The target was the MsrB domain of peptide methionine sulfoxide reductase MsrA/MsrB from Vibrio cholerae serotype O1.

Target sequence: DEQIRAKLTSLQYKVTQRDGTERPFDNEYWDNKEEGIYVDIVSGEPLFSSTDKYDSKTGWPSFTQPLNSSYIVTKDDNSLFYTRTEVRSRFADSHLGHVFNDGPAPTGLRYCMNSAAMRFIPK

Starting antibody Fv, numbered sequentially along each chain: VH: QVQLVQSGAEVKKPGASVKVSCKAFGYTFTYHGIHWVRQAPGQGLEWVGWIYPHDGETNYAQKFQGRVTMTRDTSISTAYMELSRLRSDDTAVYYCARLLYPGIMMDIWGQGTMVTVSS VL: DIQMTQSPSSVSASVGDRVTIACRASESVDDYLNWYQQRPGKAPQLLIYAADALYSGVPSRFSGSGSGTDFTLTINSLQPEDFATYYCQQLKSLPLTFGGGTKLEIK

Predicted starting complex, target first:
Amino acid sequence: DEQIRAKLTSLQYKVTQRDGTERPFDNEYWDNKEEGIYVDIVSGEPLFSSTDKYDSKTGWPSFTQPLNSSYIVTKDDNSLFYTRTEVRSRFADSHLGHVFNDGPAPTGLRYCMNSAAMRFIPK
Amino acid sequence: QVQLVQSGAEVKKPGASVKVSCKAFGYTFTYHGIHWVRQAPGQGLEWVGWIYPHDGETNYAQKFQGRVTMTRDTSISTAYMELSRLRSDDTAVYYCARLLYPGIMMDIWGQGTMVTVSS
Amino acid sequence: DIQMTQSPSSVSASVGDRVTIACRASESVDDYLNWYQQRPGKAPQLLIYAADALYSGVPSRFSGSGSGTDFTLTINSLQPEDFATYYCQQLKSLPLTFGGGTKLEIK
């Protein structure tokens, strides 16, 4: 935990280690349209591809599916009045965001991610 | 721009029903919750209930259970609240508000709809 | 139901003053607590969400603090436009409940 805290900004730490959610429309990647991949900010494990990114108009970067599901873990989040499905990275165990069943076809999924949990790597 | 626009004021007699509409603009209607909150003249805010437009799931405050129905029409991005068997103490301004998922940011409120119940 | 108690119910203050409004929950709501400003005849407007996060476009003179059951809204250096009614709201569990409001009046 001390090594992670030393390597991350306070926002990155709050999001990944304390399950925080960053501001909509005021985060690094919500409108990023460049080609590349998104990796975990702590471990560098690959999480999402720009090819699965879409404009959800929510103000957070949104994806229809992960790059490889083996790097993604989901679990129920009952911390407030409605149930969410939390998304975490498998190896770093970073809080990434939440996934919803209201996304576009064909997956029907909307992975609503915090930019501060990820680092973008251009092609 | 993101906004919620509500139907106009209503005057009703006791025992009648009222249906208030709330049309969403500027965002993906199905991704976020619509909450209904009322305010009697000179009083505070009271939560009535909530609908998730994607699947139409609802939850109502116990006080309104059996008298309120919340619905939506996703083709026109509109939510509705119908309150039946009206009483004089239902006189209030009724607001719809968006709750921005995945958090608790209840950031956009409609302008309010005055419902007056009088004999 | 979680009851939200605000204090004071009203306060008189002058432009430039610092005002503190308290909100107490009957049981822990973690940090799932919002603050709203309501001007006469208008819909509530979000000021603070998640206890201490400033909503976009809200002046920095507004701040929120607290967690669990005890929360505070602070307004530093009051401006004429700040004279309004303020509400807290918990979003931890249904039914969502509001405090009774605090009316801030010009002295």

All structures and binding outcomes below were predicted computationally rather than measured.

## Design 1

Heavy H32Y/L99F/L100N/Y101M was introduced into the starting antibody. Heavy H32 had contacted target T58, heavy L99 target F81, heavy L100 target P24 and W60, and heavy Y101 target Y82 and F100. The variant's predicted grip was tighter than before, and it became the working design.

Heavy F99 reached target Y82 as well as F81, and heavy M101 added a hydrogen bond from its backbone to target Y82, while heavy G103 lost one. Heavy Y32 still met target T58, and heavy N100 retained only target W60. A better fit around the target's aromatic residues may have helped, but no mutation could be credited alone.

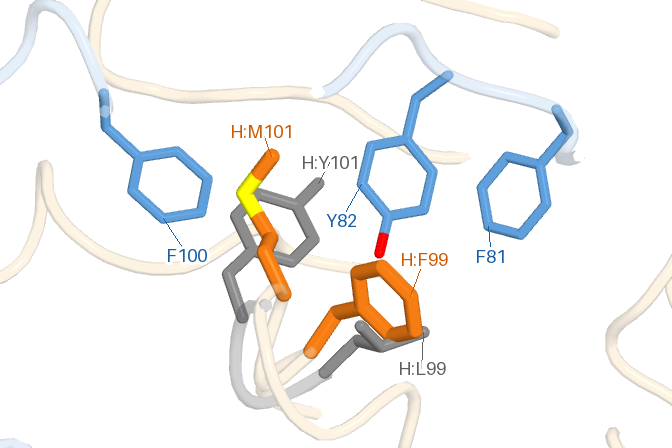
Heavy Y101M/L99F near target F81, Y82 and F100, with old side chains gray, new ones orange and target residues blue. Dashes in these pictures mark polar contacts in a single prediction; the text goes by what most predictions agree on, which may be fewer bonds.

## Design 2

Heavy Y31G/H54G/F99L was combined with light L94I. Heavy Y31 had hydrogen-bonded to target Y54 and lain against target S56, T58, D102 and R110. Heavy H54 had engaged target N101 and D102, heavy F99 target F81 and Y82, and light L94 target F81. Predicted binding was far looser than that of the working design.

The glycines retained only a hydrogen bond from the heavy G31 backbone to target R110, whereas heavy L99 and light I94 still met target F81. Removing the rings at heavy 31 and 54 was probably the main cost.

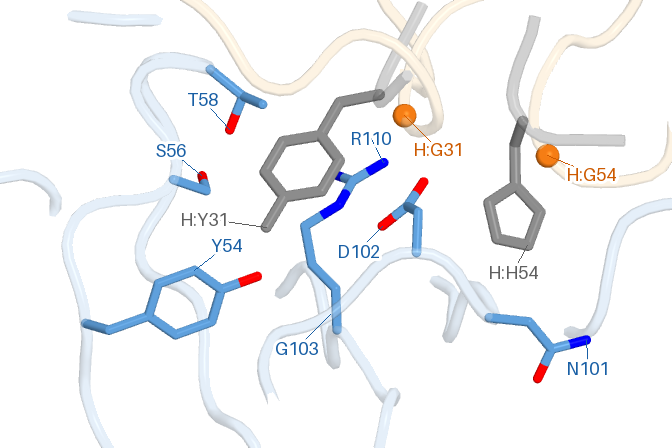
Heavy Y31G/H54G near target Y54, S56, T58, N101, D102 and R110.

## Design 3

Heavy Y31G/G33S/M105L altered the tyrosine beside target Y54, a glycine without a stable partner, and a methionine against target P24. Predicted affinity decreased sharply.

Heavy G31 only grazed target D102 and R110, heavy S33 found no partner, and heavy L105 brushed target W60. New hydrogen bonds to the target backbone at K57 and T58 apparently did not compensate. Loss of heavy Y31 was again a plausible cause, although it was not isolated.

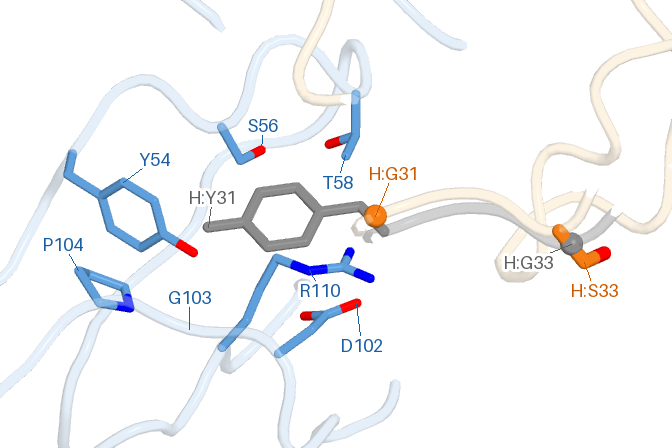
Heavy Y31G/G33S near target Y54, S56, T58, D102 and R110.

## Design 4

Light Y55Q replaced a tyrosine that made no consistent contact with the target. The variant was predicted to bind more avidly than the working design and was carried forward.

Light Q55 made only marginal contact with target R23, so the contacts did not explain the gain.

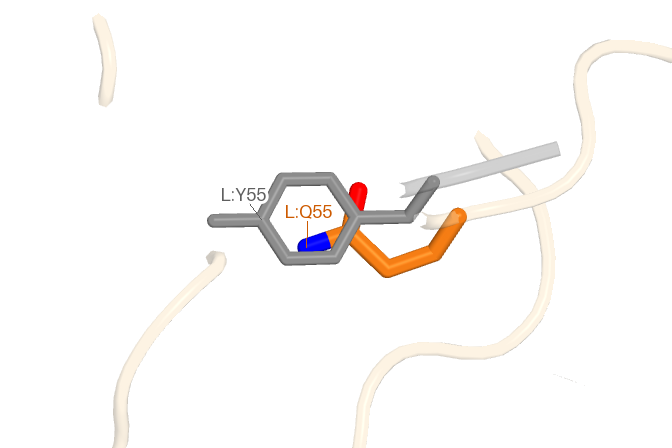
Light Y55Q, with no target residue close enough to be drawn.

## Design 5

Heavy H54G was tested alone. The histidine had rested against target N101 and D102 and hydrogen-bonded to the N101 backbone. In the prediction, this mutant was a large step backward.

Glycine kept none of these contacts, and no others changed. This suggested that a side chain covering this target loop was important in itself.

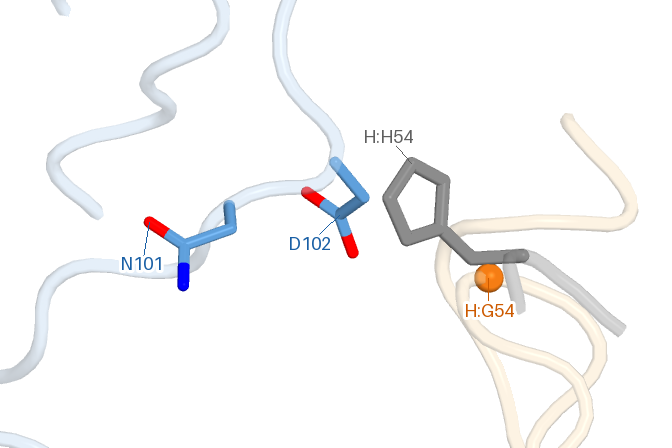
Heavy H54G near target N101 and D102.

## Design 6

Heavy H54Y replaced the same histidine beside target N101 and D102. Predicted binding remained comparable, and the working design was unchanged.

Tyrosine reproduced both the packing and the hydrogen bond to the target N101 backbone, suggesting that either polar ring could serve here.

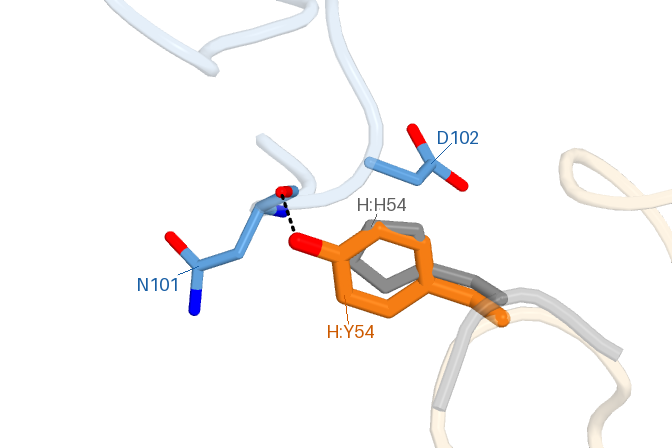
Heavy H54Y near target N101 and D102.

## Design 7

Heavy Y32T/P102I was combined with light Y32I. Heavy Y32 had touched target T58, heavy P102 target W60, F100 and C112, and light Y32 target L80. The modelled grip was neither tighter nor looser, and the mutations were not retained.

Heavy T32 lost target T58. Both isoleucines preserved their predecessors' contacts, and the heavy I102 backbone gained a hydrogen bond to target R84. Gains and losses may have cancelled, or each may have been small.

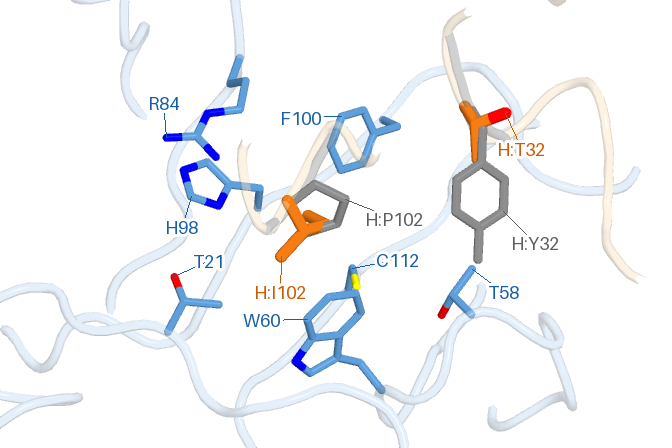
Heavy P102I/Y32T near target T58, W60, R84, F100 and C112.

## Design 8

Heavy M101Y restored the starting residue. The methionine had lain against target Y82 and F100, with its backbone hydrogen-bonded to Y82. Binding was computed to be much looser than that of the working design.

Tyrosine additionally reached target H98 and hydrogen-bonded to target R84, but the bond to target Y82 disappeared and heavy P102 lost target F100. Accommodating a hydroxyl-bearing ring in this largely aromatic site may have cost more than the added contacts returned.

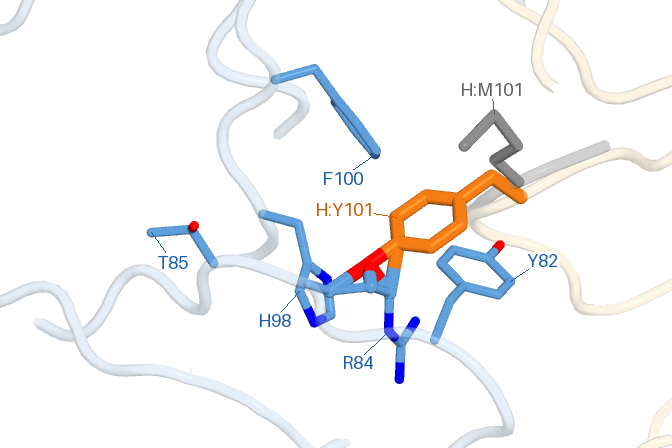
Heavy M101Y near target Y82, R84, H98 and F100.

## Design 9

Heavy I104F replaced an isoleucine that contacted target L80. Predicted affinity decreased.

Phenylalanine extended to target F81 and R84, but heavy H54 lost its hold on target N101, and heavy F99 lost target Y82. The larger side chain may have shifted the antibody at the expense of contacts elsewhere.

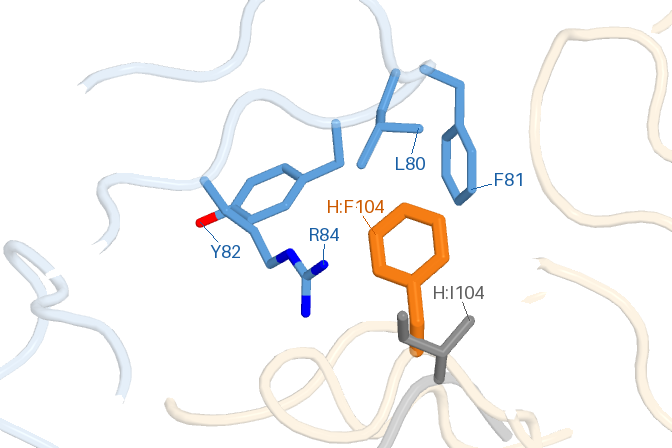
Heavy I104F near target L80, F81, Y82 and R84.

## Design 10

Heavy G103L changed a CDR-H3 glycine that only skimmed target W60. The variant was expected to bind slightly more avidly and became the working design.

Leucine lay across target T21, P24 and W60, plausibly burying nonpolar surface that glycine had left open. Heavy P102 lost target C112 and heavy M105 lost target P24, which may have limited the benefit.

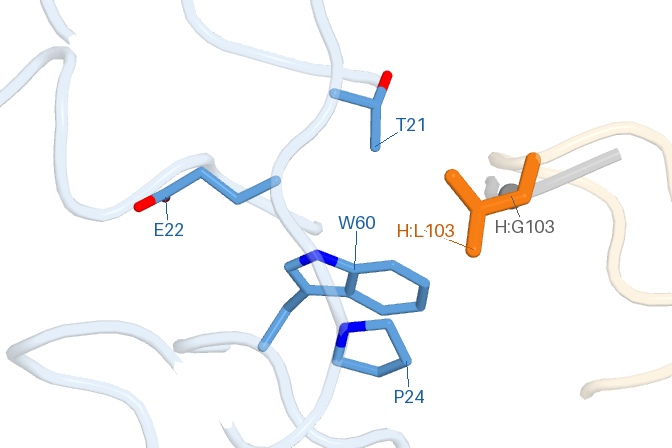
Heavy G103L near target T21, E22, P24 and W60.

## Design 11

Heavy H54F/M101F/P102M was examined next. Heavy H54 had engaged target N101 and D102, heavy M101 target Y82 and F100, and heavy P102 target W60 and F100. The prediction indicated an improvement, and all three mutations were carried forward.

Heavy M102 additionally reached target T21, H98 and C112, consistent with a long, flexible side chain filling the site more fully than proline. Heavy F101 kept both aromatic partners, its backbone now bonding to target R84. Heavy F54 retained the packing without the hydrogen bond, suggesting that this bond was dispensable. The individual contributions were not separated.

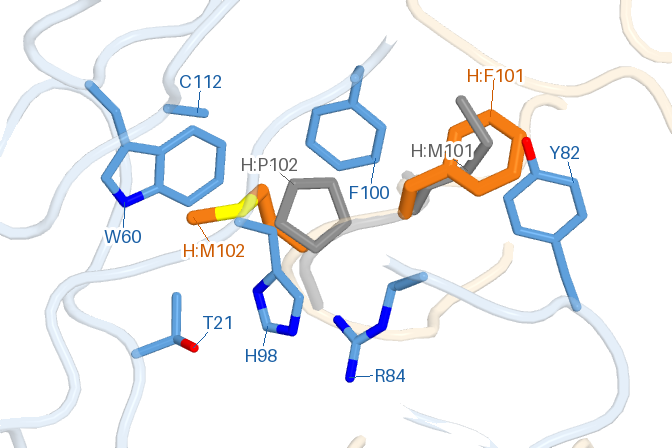
Heavy P102M/M101F near target T21, W60, Y82, R84, H98, F100 and C112.

## Design 12

Heavy F54Y/F101Y was combined with light K92R/L94P. Heavy F54 had touched target N101 and D102, and heavy F101 target Y82, R84 and F100. Light K92 had hydrogen-bonded to the target backbone at S79 and F81, and light L94 had contacted target F81. Predicted binding deteriorated.

Both tyrosines gained hydrogen bonds and light P94 still met target F81, but light R92 lost the backbone bond to that residue. Heavy W50 and Y52 also lost target Y82. Given design 8, the hydroxyl at heavy 101 was a likely contributor, although the light-chain mutations could not be excluded.

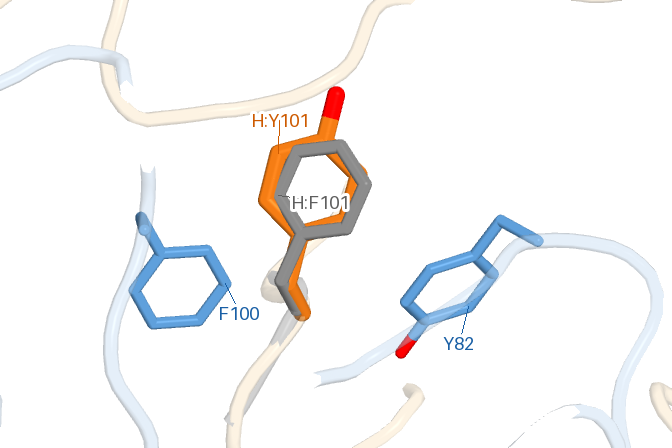
Heavy F101Y near target Y82 and F100.

## Design 13

Heavy Y31L/L103N was combined with light L96V. Heavy Y31 had hydrogen-bonded to target Y54, heavy L103 had covered target T21, P24 and W60, and light L96 had touched target F81. The predicted grip was looser than before.

Heavy L31 kept the tyrosine's packing but lacked its hydrogen bond. Heavy N103 bonded to the target E22 backbone while giving up target T21 and P24, and neither light V96 nor heavy H35 held target F81. Any of these losses could have contributed.

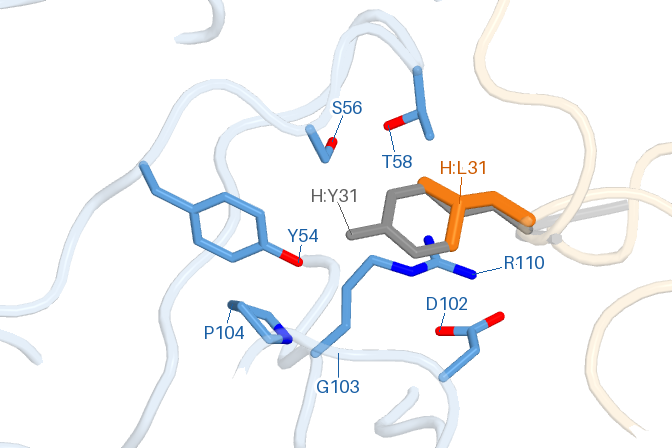
Heavy Y31L near target Y54, S56, T58, D102 and R110.

## Design 14

Light L54V altered a residue whose backbone hydrogen-bonded to target R23. Computed binding was on par with the working design, which was kept.

Valine preserved the bond, as would be expected for an interaction that did not use the side chain.

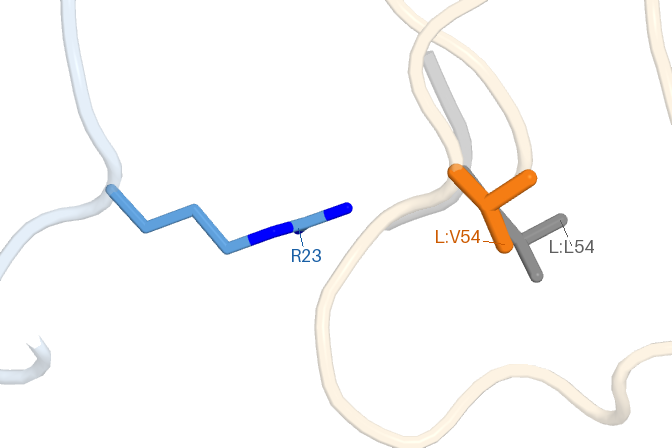
Light L54V near target R23.

## Design 15

Heavy T30Y replaced a threonine in glancing contact with target D102. Predicted affinity was maintained, and the mutation was not adopted.

Tyrosine likewise only brushed target D102, suggesting that the position was too peripheral for added bulk to matter.

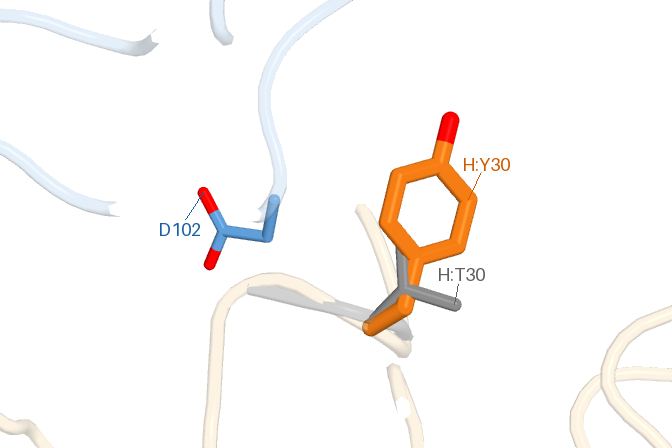
Heavy T30Y near target D102.

## Design 16

Heavy Y32H/F54Y/L103G changed one residue in each heavy-chain CDR. Heavy Y32 had touched target T58, heavy F54 target N101 and D102, and heavy L103 target T21, P24 and W60. The variant was predicted to bind about as well as the working design and did not replace it.

Heavy H32 and G103 made only faint contacts, while heavy Y54 gained a hydrogen bond to the target N101 backbone. The leucine's benefit had been slight in design 10, so its removal may have been easily offset.

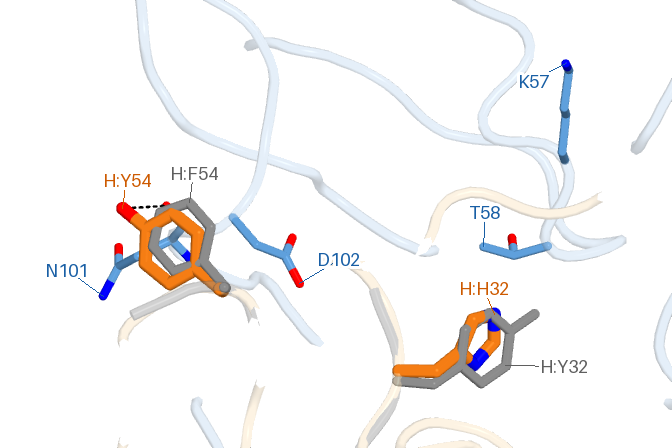
Heavy F54Y/Y32H near target K57, T58, N101 and D102.

## Design 17

Light K92I replaced a lysine that bonded to the target S79 backbone through its side chain and to the target F81 backbone through its own. The prediction showed essentially no difference, and lysine was retained.

Isoleucine kept only the backbone pairing with target F81, suggesting that the side-chain bond added little.

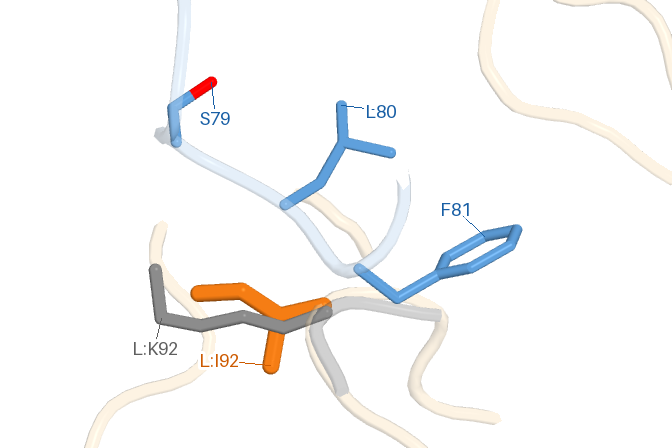
Light K92I near target S79, L80 and F81.

## Final design and interface preferences

Design 11 was the best overall and was predicted to bind far more tightly than the starting antibody, with a confidently modelled interface. It carried heavy H32Y/H54F/L99F/L100N/Y101F/P102M/G103L and light Y55Q.

Final sequence: VH: QVQLVQSGAEVKKPGASVKVSCKAFGYTFTYYGIHWVRQAPGQGLEWVGWIYPFDGETNYAQKFQGRVTMTRDTSISTAYMELSRLRSDDTAVYYCARFNFMLIMMDIWGQGTMVTVSS VL: DIQMTQSPSSVSASVGDRVTIACRASESVDDYLNWYQQRPGKAPQLLIYAADALQSGVPSRFSGSGSGTDFTLTINSLQPEDFATYYCQQLKSLPLTFGGGTKLEIK

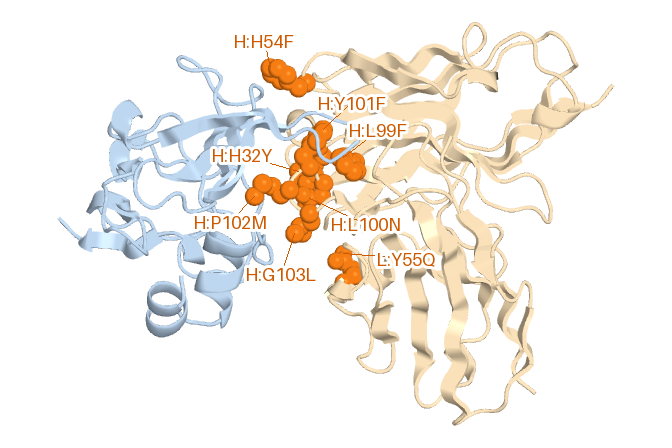
The whole final complex, with the target pale blue, the antibody pale orange and side chains that differ from the start as orange spheres.

The predictions favored a largely hydrophobic CDR-H3 against the target's aromatic surface. This meant phenylalanine or methionine at heavy 101 beside target Y82 and F100 and, for a slight gain, leucine at heavy 103 over target T21, P24 and W60. The best design also placed methionine at heavy 102 among target W60, H98, F100 and C112, although that mutation was never tested alone.

Around target D102, the predictions favored tyrosine at heavy 31, which also bonded to target Y54, and a ring at heavy 54, where histidine, tyrosine and phenylalanine were all accommodated. Target F81 was enclosed by aromatic heavy H35, W50 and F99 and aliphatic light L94 and L96. Light 54 and 92 supplied backbone hydrogen bonds and each tolerated a different side chain, while glutamine was preferred to tyrosine at light 55 for no evident structural reason.

The clearest choices to avoid were glycine at heavy 54, tyrosine at heavy 101 and phenylalanine at heavy 104, each of which lowered predicted binding alone, the latter two despite reaching more target residues. Every combination that replaced heavy Y31 was also disfavored.